Redesigning a nanobody against a Streptomyces AMIN-like domain, one mutant at a time

The target was an AMIN-like domain-containing protein from Streptomyces, and the chain used here may be only one domain of it. AMIN domains are best known from bacterial proteins that work at the cell envelope. The binder was a nanobody of 116 residues. Nothing here was made or tested in a laboratory: the structures and the effects on binding were all computed.

The target chain read: MPTARRALARFVAPAATALLATLVAAPAASAMPAGTIVETCDNICIDGVRAATHDGYDRIVFDLGTGTLPQVSITQSASPGYGMPSGETKNLAITGSSYLFAEFSPARAGDYAETNPVVKPFSLPTVKGVQYLYEQHSQPGFGISLNGPISRYNVFTLTSPNRVVIDIYR

The starting nanobody read: EVQLVESGGGLVQAGGSLRLSCAASGSLSGVLGMGWYRQAPGKQRVVVASIYTTGVTFYSNSVKGRFTISRDNAKNTVYLQMNSLKPEDTAVYYCWLLKEDGSEYWGQGTQVTVSS

Residues were numbered sequentially along each chain, not by an antibody scheme. The site on the target combined three stretches. One was the N-terminal segment, from Met1 to Ala9. Another was the loop from Leu92 to Thr95, with Tyr82, Lys90 and Asn91 close by. The third ran from Ala113 to Ser123, with Lys128 and Gln131 beyond it. Much of this surface was nonpolar: Ala93, Ile94, Val118, Val119 and Pro121 were all exposed to the binder.

In the starting model, the binder's CDR1 residue Leu32 sat against target Ile94 and Pro121. From CDR2, Tyr52 covered Ala93 and Val119, Thr54 touched Ala93 and hydrogen-bonded to its backbone, Val56 also met Ala93, and Phe58 lay on Ala113 and Val118. From CDR3, Leu98 met Pro121, and the backbone of Glu100 hydrogen-bonded to Ser123. Framework residue Val46 rested on Glu114. This was the first current lead.

The first mutant carried L32I, in CDR1. It was inferior by the score, so the starting design stayed the current lead. Leu32 had touched the target's Ile94 and Pro121; Ile32 kept only Ile94. In CDR2, Thr54 lost its hydrogen bond to the backbone of Ala93, and Val56 lost its contact there. Both side chains are nonpolar, so the likelier problem was the change of shape.

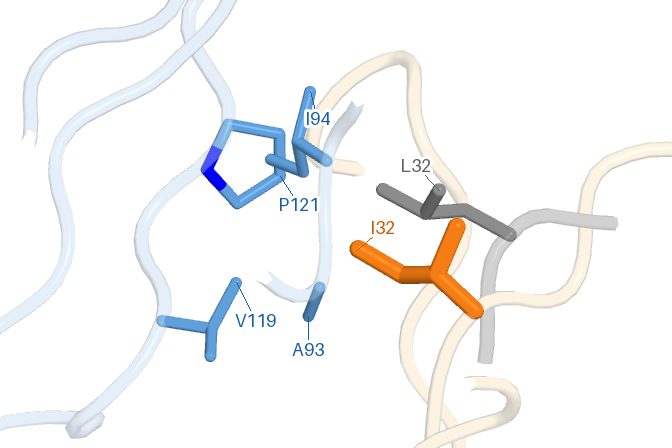
L32I in close-up, with the old side chain in gray, the new one in orange, and target residues Ala93, Ile94, Val119 and Pro121 in blue. Throughout, dashed lines are the polar contacts of just the one model drawn; the text follows the consensus of the predictions, so the two can differ.

The next substitution was F58H, in CDR2. Predicted affinity was essentially unchanged, and the current lead stayed in place. Phe58 had covered target residues Ala113 and Val118, while His58 kept only Val118. The Thr54 bond to Ala93 disappeared, but the binder's Trp96 gained a contact with target Pro117. Those losses and that gain may roughly have offset each other.

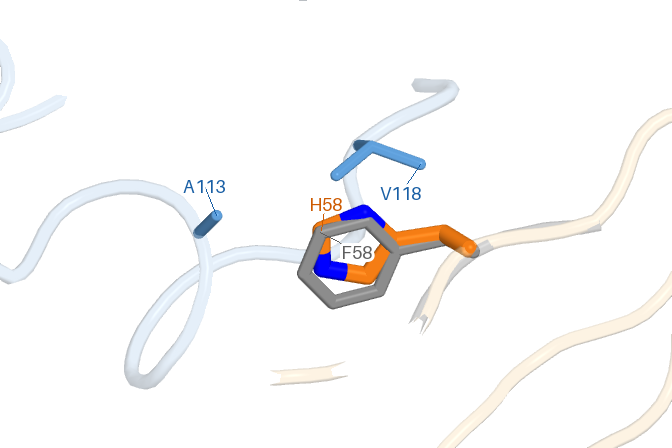
F58H, with the old binder laid onto the new pose and target residues Ala113 and Val118 shown.

The same position was then changed by F58Q. Predicted affinity rose, and this mutant became the current lead, with Gln58 carried forward. The Gln58 side chain hydrogen-bonded to the backbone of target residues Ala113, Asn116 and Val118, while still touching Ala113, Pro117 and Val118. Leu32 added Ala93 and Val119 to its contacts, and Tyr52 added Val118. Thr54 lost its hydrogen bond to Ala93, and Val56 its contact there. The probable advantage was a polar side chain that could satisfy exposed backbone groups.

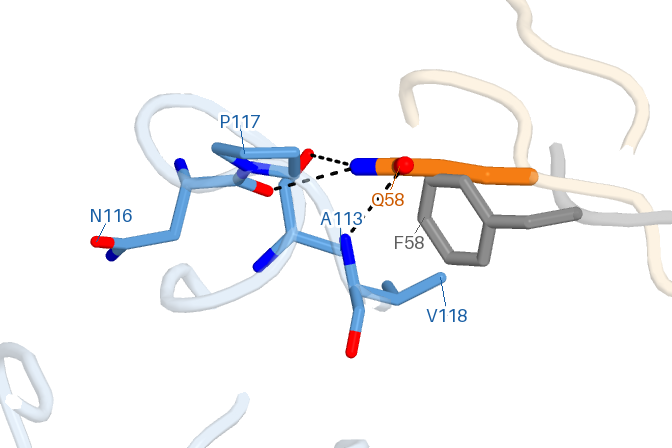
F58Q beside target residues Ala113, Asn116, Pro117 and Val118.

Attention moved to CDR2 residue 52, with Y52Q. Predicted affinity fell sharply, and the current lead was kept. Tyr52 had covered three nonpolar target residues: Ala93, Val118 and Val119. For the Gln52 version, the model offered no placement reliable enough to read contacts from. A plausible reason is that glutamine lacks the aromatic ring that had covered this patch.

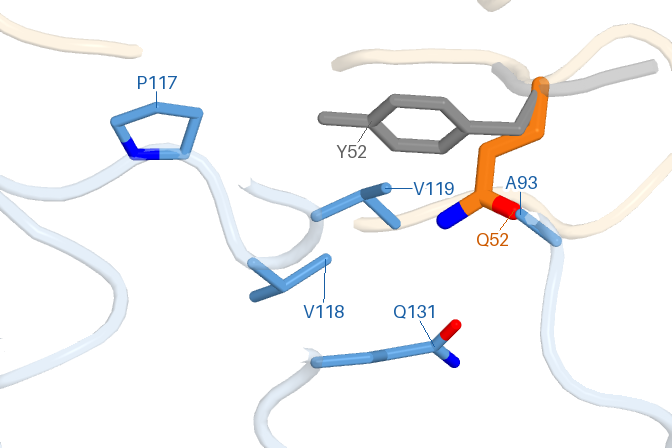
Y52Q, with the variant laid onto the earlier design's pose and target residues Ala93, Pro117, Val118, Val119 and Gln131 shown.

Another CDR2 substitution, T54D, came next. This mutant was inferior by the score, and Thr54 stayed in the current lead. Thr54 had been resting on target Ala93. Asp54 kept that contact and even added a side-chain hydrogen bond to the Ala93 backbone. The contacts therefore do not explain the drop, and an extra hydrogen bond was no guarantee of a better prediction.

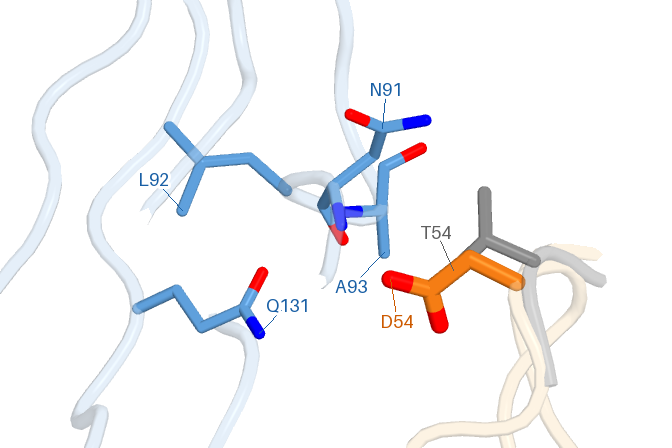
T54D near target residues Asn91, Leu92, Ala93 and Gln131.

Position 58 was revisited with Q58T. Predicted affinity dropped by a large margin, and the current lead kept Gln58. All three hydrogen bonds to the target backbone were gone, and Thr58 touched only Val118. Leu32 lost Ala93 and Val119, and Tyr52 lost Val118, though Val56 regained Ala93. Threonine is polar too, but shorter, and was probably too small to replace what glutamine had been doing.

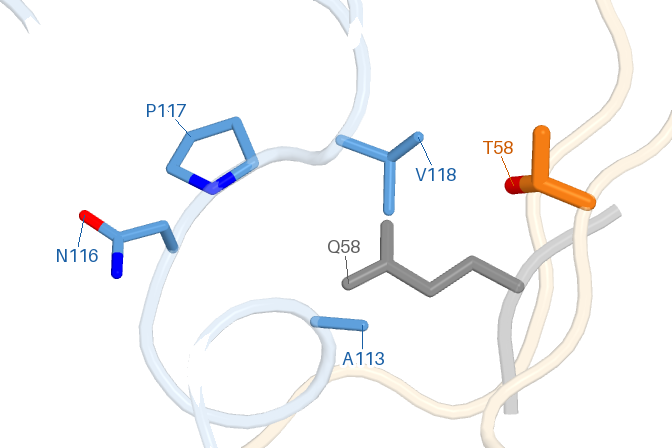
Q58T beside target residues Ala113, Asn116, Pro117 and Val118.

Four substitutions were then combined: L32I/Y52F/V56T/D101E. The combination was far inferior by the score, and none of it was carried forward. Ile32 kept only target Ile94, from a set that had also included Ala93, Val119 and Pro121. Phe52 lost Val118 but held Ala93 and Val119. At position 56, both side chains made only marginal contact. The backbone of Glu101 gained a hydrogen bond to Ser123, while the backbone of Glu100 lost its own; the binder's Ser60 also lost a hydrogen bond to Glu114. With four changes together, the blame could not be divided.

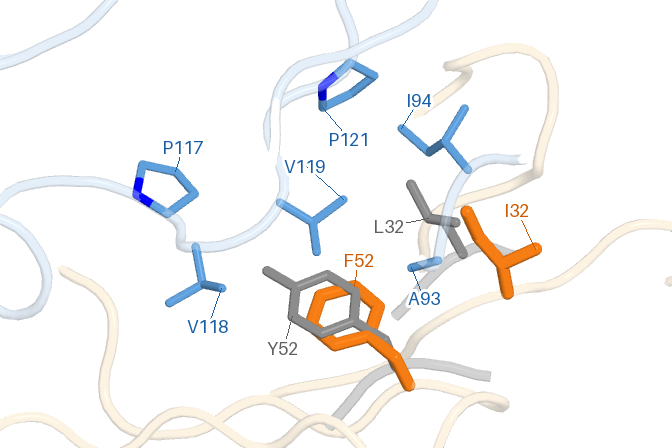
L32I and Y52F from the combined mutant, with target residues Ala93, Ile94, Pro117, Val118, Val119 and Pro121.

One member of that group was examined alone: Y52F. Again predicted affinity fell a long way, so Tyr52 remained in the current lead. Phe52 still covered target Ala93 and Val119 but no longer met Val118. This substitution removes only a hydroxyl group and keeps the ring, so the ring alone was evidently not enough in the model. No hydrogen bond from that hydroxyl had been seen, and one lost contact seems a thin explanation for so large a fall.

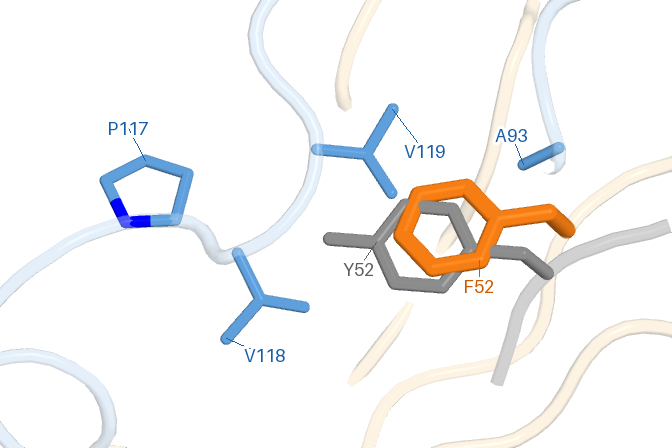
Y52F beside target residues Ala93, Pro117, Val118 and Val119.

Back at position 58, the substitution was Q58V. The result was far inferior by the score, leaving the current lead as it stood. Val58 touched only target Val118 and made none of glutamine's three backbone hydrogen bonds. Leu32 and Tyr52 lost the same contacts as in Q58T, while Val46 gained Glu114 and Val56 gained Ala93. A small nonpolar side chain cannot make side-chain hydrogen bonds, which probably counted against it here.

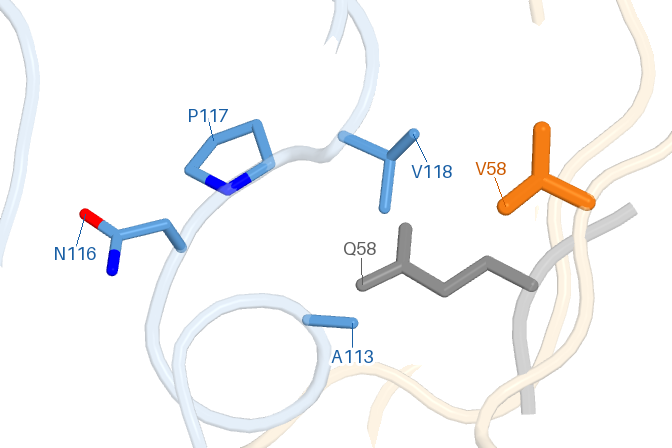
Q58V beside target residues Ala113, Asn116, Pro117 and Val118.

The next mutant joined two CDR2 changes to two in CDR3: Y52K/T54S/W96D/L98F. Predicted affinity collapsed relative to the current lead, which did not change. Before the substitutions, Tyr52 covered target Ala93, Val118 and Val119, Thr54 met Ala93, Trp96 met Pro117, and Leu98 met Pro121. Afterward the model could not place the binder dependably, so new contacts cannot be compared. Two of the changes put charge where aromatic side chains had met nonpolar residues, a likely handicap, but the individual shares stayed unknown.

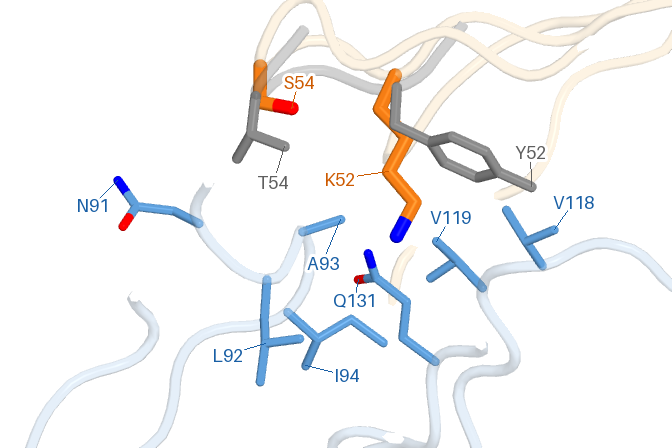
Y52K and T54S, with the variant laid onto the earlier design's pose and target residues Asn91, Leu92, Ala93, Ile94, Val118, Val119 and Gln131 shown.

In CDR3, W96H was tried by itself. It proved inferior by the score, and Trp96 was retained. Trp96 had rested on target Pro117; His96 held no lasting contact with the target, and the binder settled into a somewhat different position. Histidine is smaller and more polar than tryptophan, which may explain why it did not hold on to a proline.

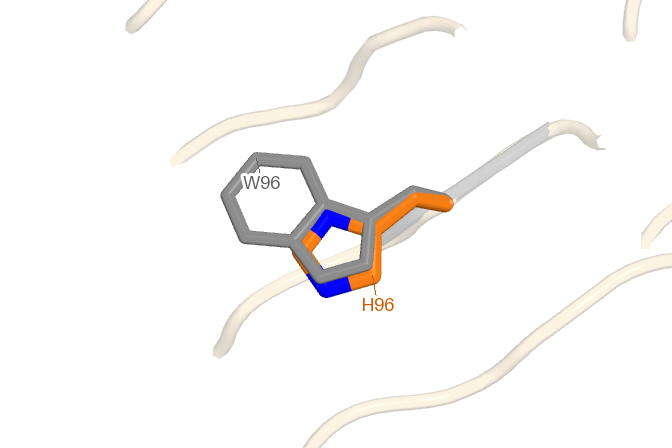
W96H, with the old binder laid onto the new pose; no target residue is close enough to be drawn.

Another four-part mutant followed: Y52D/Q58M/E100D/D101N. Its predicted affinity was far lower, and the current lead survived intact. The substitutions replaced Tyr52 on its nonpolar patch, Gln58 with its three backbone hydrogen bonds, Glu100, whose backbone bonded to target Ser123, and Asp101, which only grazed Ser123. No dependable placement came out of the model. Losing both Tyr52 and Gln58 was probably costly, but this mutant could not separate them.

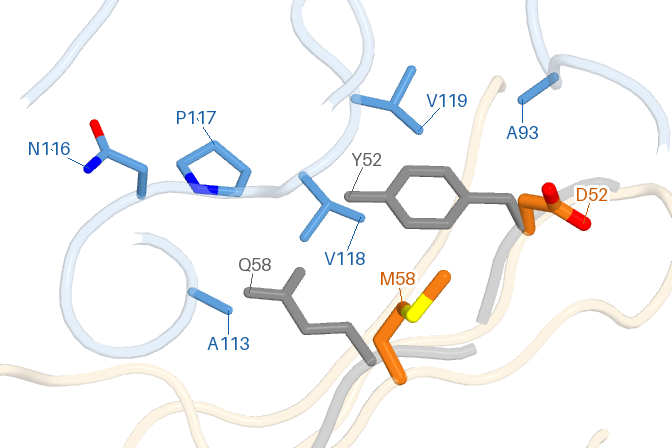
Y52D and Q58M, with the variant laid onto the earlier design's pose and target residues Ala93, Ala113, Asn116, Pro117, Val118 and Val119 shown.

Position 52 was then tested alone with Y52E. Predicted affinity again fell steeply, and Tyr52 stayed. The tyrosine's contacts with target Ala93, Val118 and Val119 had no readable counterpart, because the model did not settle on a credible arrangement. A negative charge facing three nonpolar residues is a reasonable suspect.

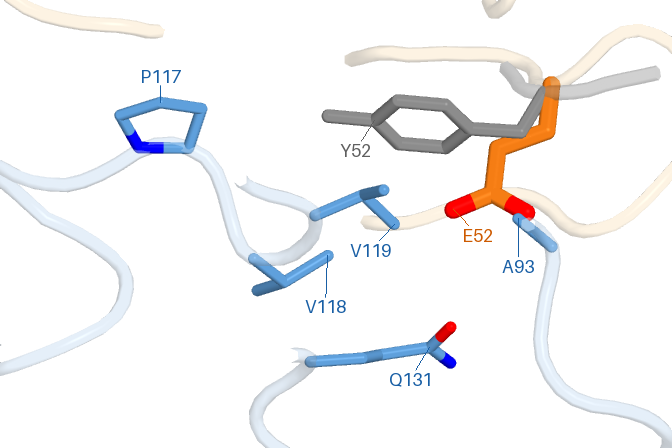
Y52E, with the variant laid onto the earlier design's pose and target residues Ala93, Pro117, Val118, Val119 and Gln131 shown.

The opposite charge was tried at the same place, with Y52K. It too was far inferior by the score, and the current lead was unchanged. Once more there was no trustworthy placement to compare with Tyr52 on Ala93, Val118 and Val119. Since both signs of charge did badly, the likelier difficulty was charge itself, or loss of the aromatic ring, rather than its sign.

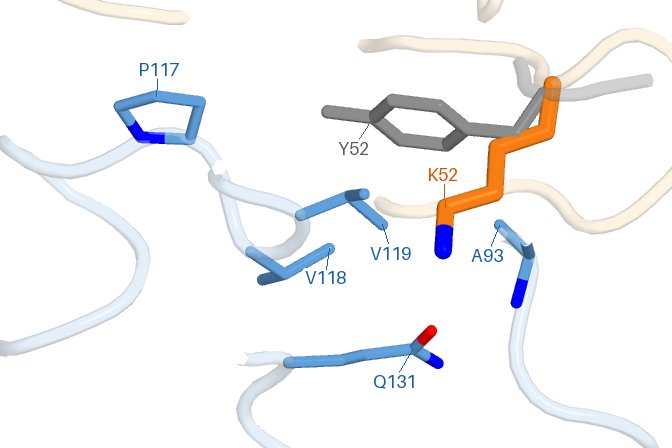
Y52K, with the variant laid onto the earlier design's pose and target residues Ala93, Pro117, Val118, Val119 and Gln131 shown.

Position 54 came up again, now as T54Y. Predicted affinity rose, and the mutant became the current lead, carrying Tyr54 together with Gln58. Thr54 had touched only target Ala93; Tyr54 touched Ala93 and Thr95. Beside it, the Thr53 side chain gained a hydrogen bond to the Ala93 backbone, and Val56 regained contact with Ala93. The larger aromatic side chain probably covered more of this loop.

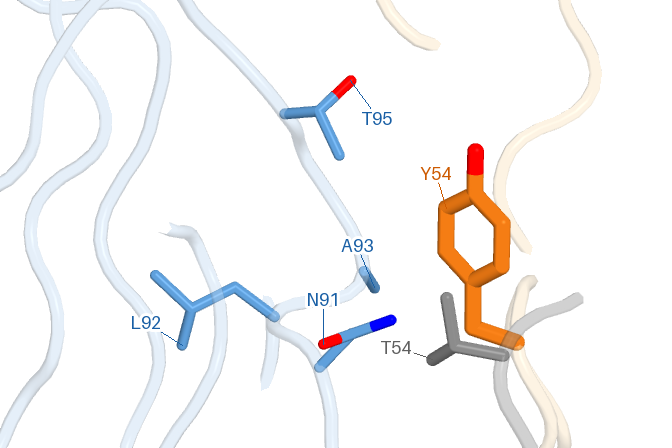
T54Y near target residues Asn91, Leu92, Ala93 and Thr95.

Two residues along, the substitution was V56D. The score placed it far below the current lead, which kept Val56. Val56 had rested on target Ala93, whereas Asp56 only skimmed Tyr82, Lys90 and Asn91. Leu32 lost Val119, Thr53 lost its bond to the Ala93 backbone, and Ser60 lost its bond to Glu114. Replacing a nonpolar side chain with a charged one was probably unfavorable here, even with the positive Lys90 nearby.

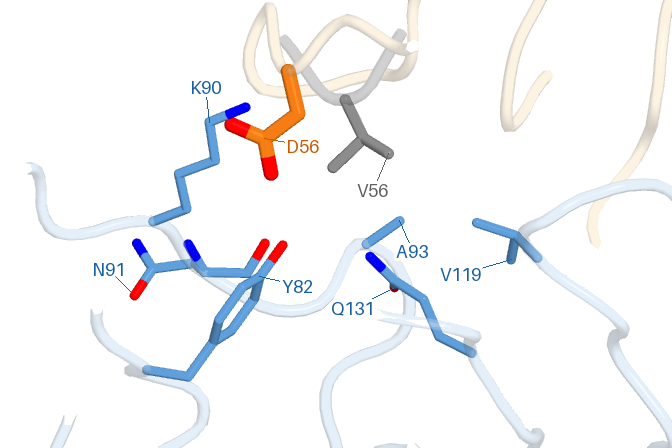
V56D, with target residues Tyr82, Lys90, Asn91, Ala93, Val119 and Gln131.

A further mutant spanned all three CDRs: L32I/T53N/L98S/G102N. It was superior by the score, and all four substitutions entered the current lead. Ile32 kept target Ile94 and Pro121 but gave up Ala93 and Val119. Asn53 retained the side-chain hydrogen bond to the Ala93 backbone and added contact with Ala93 itself. Ser98 barely reached Pro121, while Asn102 now covered Pro121 and Phe122. Elsewhere, Tyr54 gained Asn91, the Gly55 backbone bonded to Lys90, and Glu100 exchanged its backbone bond to Ser123 for contact with Ile94; Val56 lost Ala93. The new contacts may have outweighed the losses, but no single substitution can claim the gain.

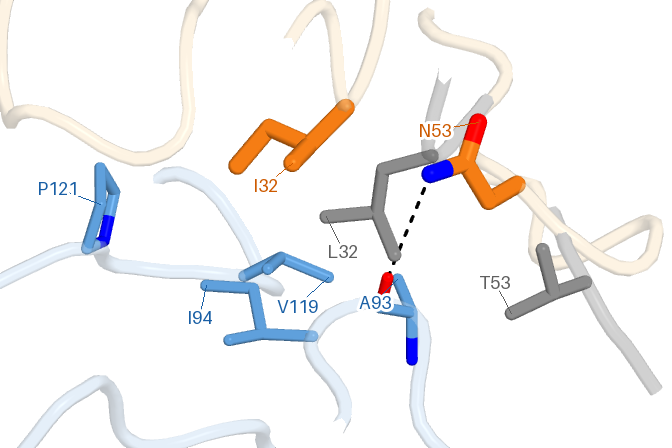
L32I and T53N from the combined mutant, with target residues Ala93, Ile94, Val119 and Pro121.

That mutant ended the run as the best design overall, with a predicted affinity far above that of the starting nanobody. It carried L32I/T53N/T54Y/F58Q/L98S/G102N.

The best design read: EVQLVESGGGLVQAGGSLRLSCAASGSLSGVIGMGWYRQAPGKQRVVVASIYNYGVTQYSNSVKGRFTISRDNAKNTVYLQMNSLKPEDTAVYYCWLSKEDNSEYWGQGTQVTVSS

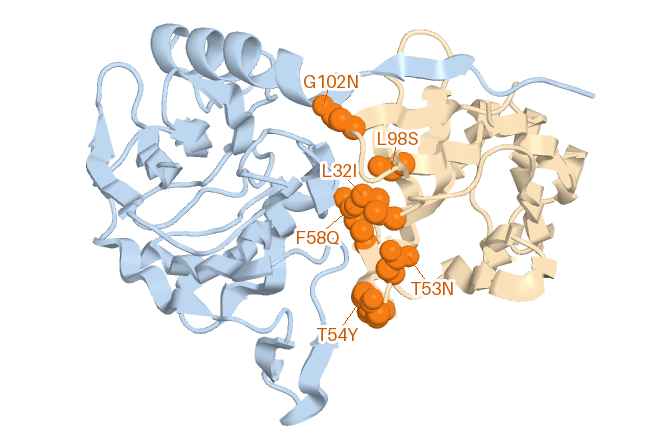
The whole final complex, with the target in pale blue, the binder in pale orange, and the side chains that differ from the start as orange spheres.

So what did this target want from a binder, as far as the predictions go? They favored a tyrosine at position 52, over the target's Val118 and Val119. Phenylalanine, glutamine, glutamate and lysine each did far worse there on their own, so both the ring and its hydroxyl seemed to matter, although the contacts never showed why the hydroxyl did.

At position 58 they favored glutamine, long and polar enough to hydrogen-bond to the backbone of Ala113, Asn116 and Val118. Phenylalanine and histidine ranked about level with each other and below it; threonine and valine fell far short.

Around the target's Ala93 loop, they favored a large aromatic side chain at position 54, where tyrosine improved on threonine and aspartate did not. Position 56 was better left as valine than changed to aspartate. In CDR3, tryptophan at 96 was preferred to histidine.

Other lessons are looser. Isoleucine at 32 did worse alone in the starting design, yet belonged to the successful final combination, so its value probably depended on its surroundings. Asparagine at 53 and 102 made promising contacts, but they were never separated from each other or from serine at 98. In the final model, Glu100 also formed a salt bridge with target Lys128, and Ser60 and Asn61 hydrogen-bonded to Glu114. Those look worth keeping, though no mutant tested them singly. One blemish remained: the binder's Arg45 sat near the target's Arg5, a pairing of like charges.

The main thing to avoid, on these predictions, was charge in the middle of CDR2, at positions 52, 54 and 56, where the target offered mostly nonpolar surface. Next came trading Gln58 for something shorter. Whether any of this holds for real molecules is still unknown.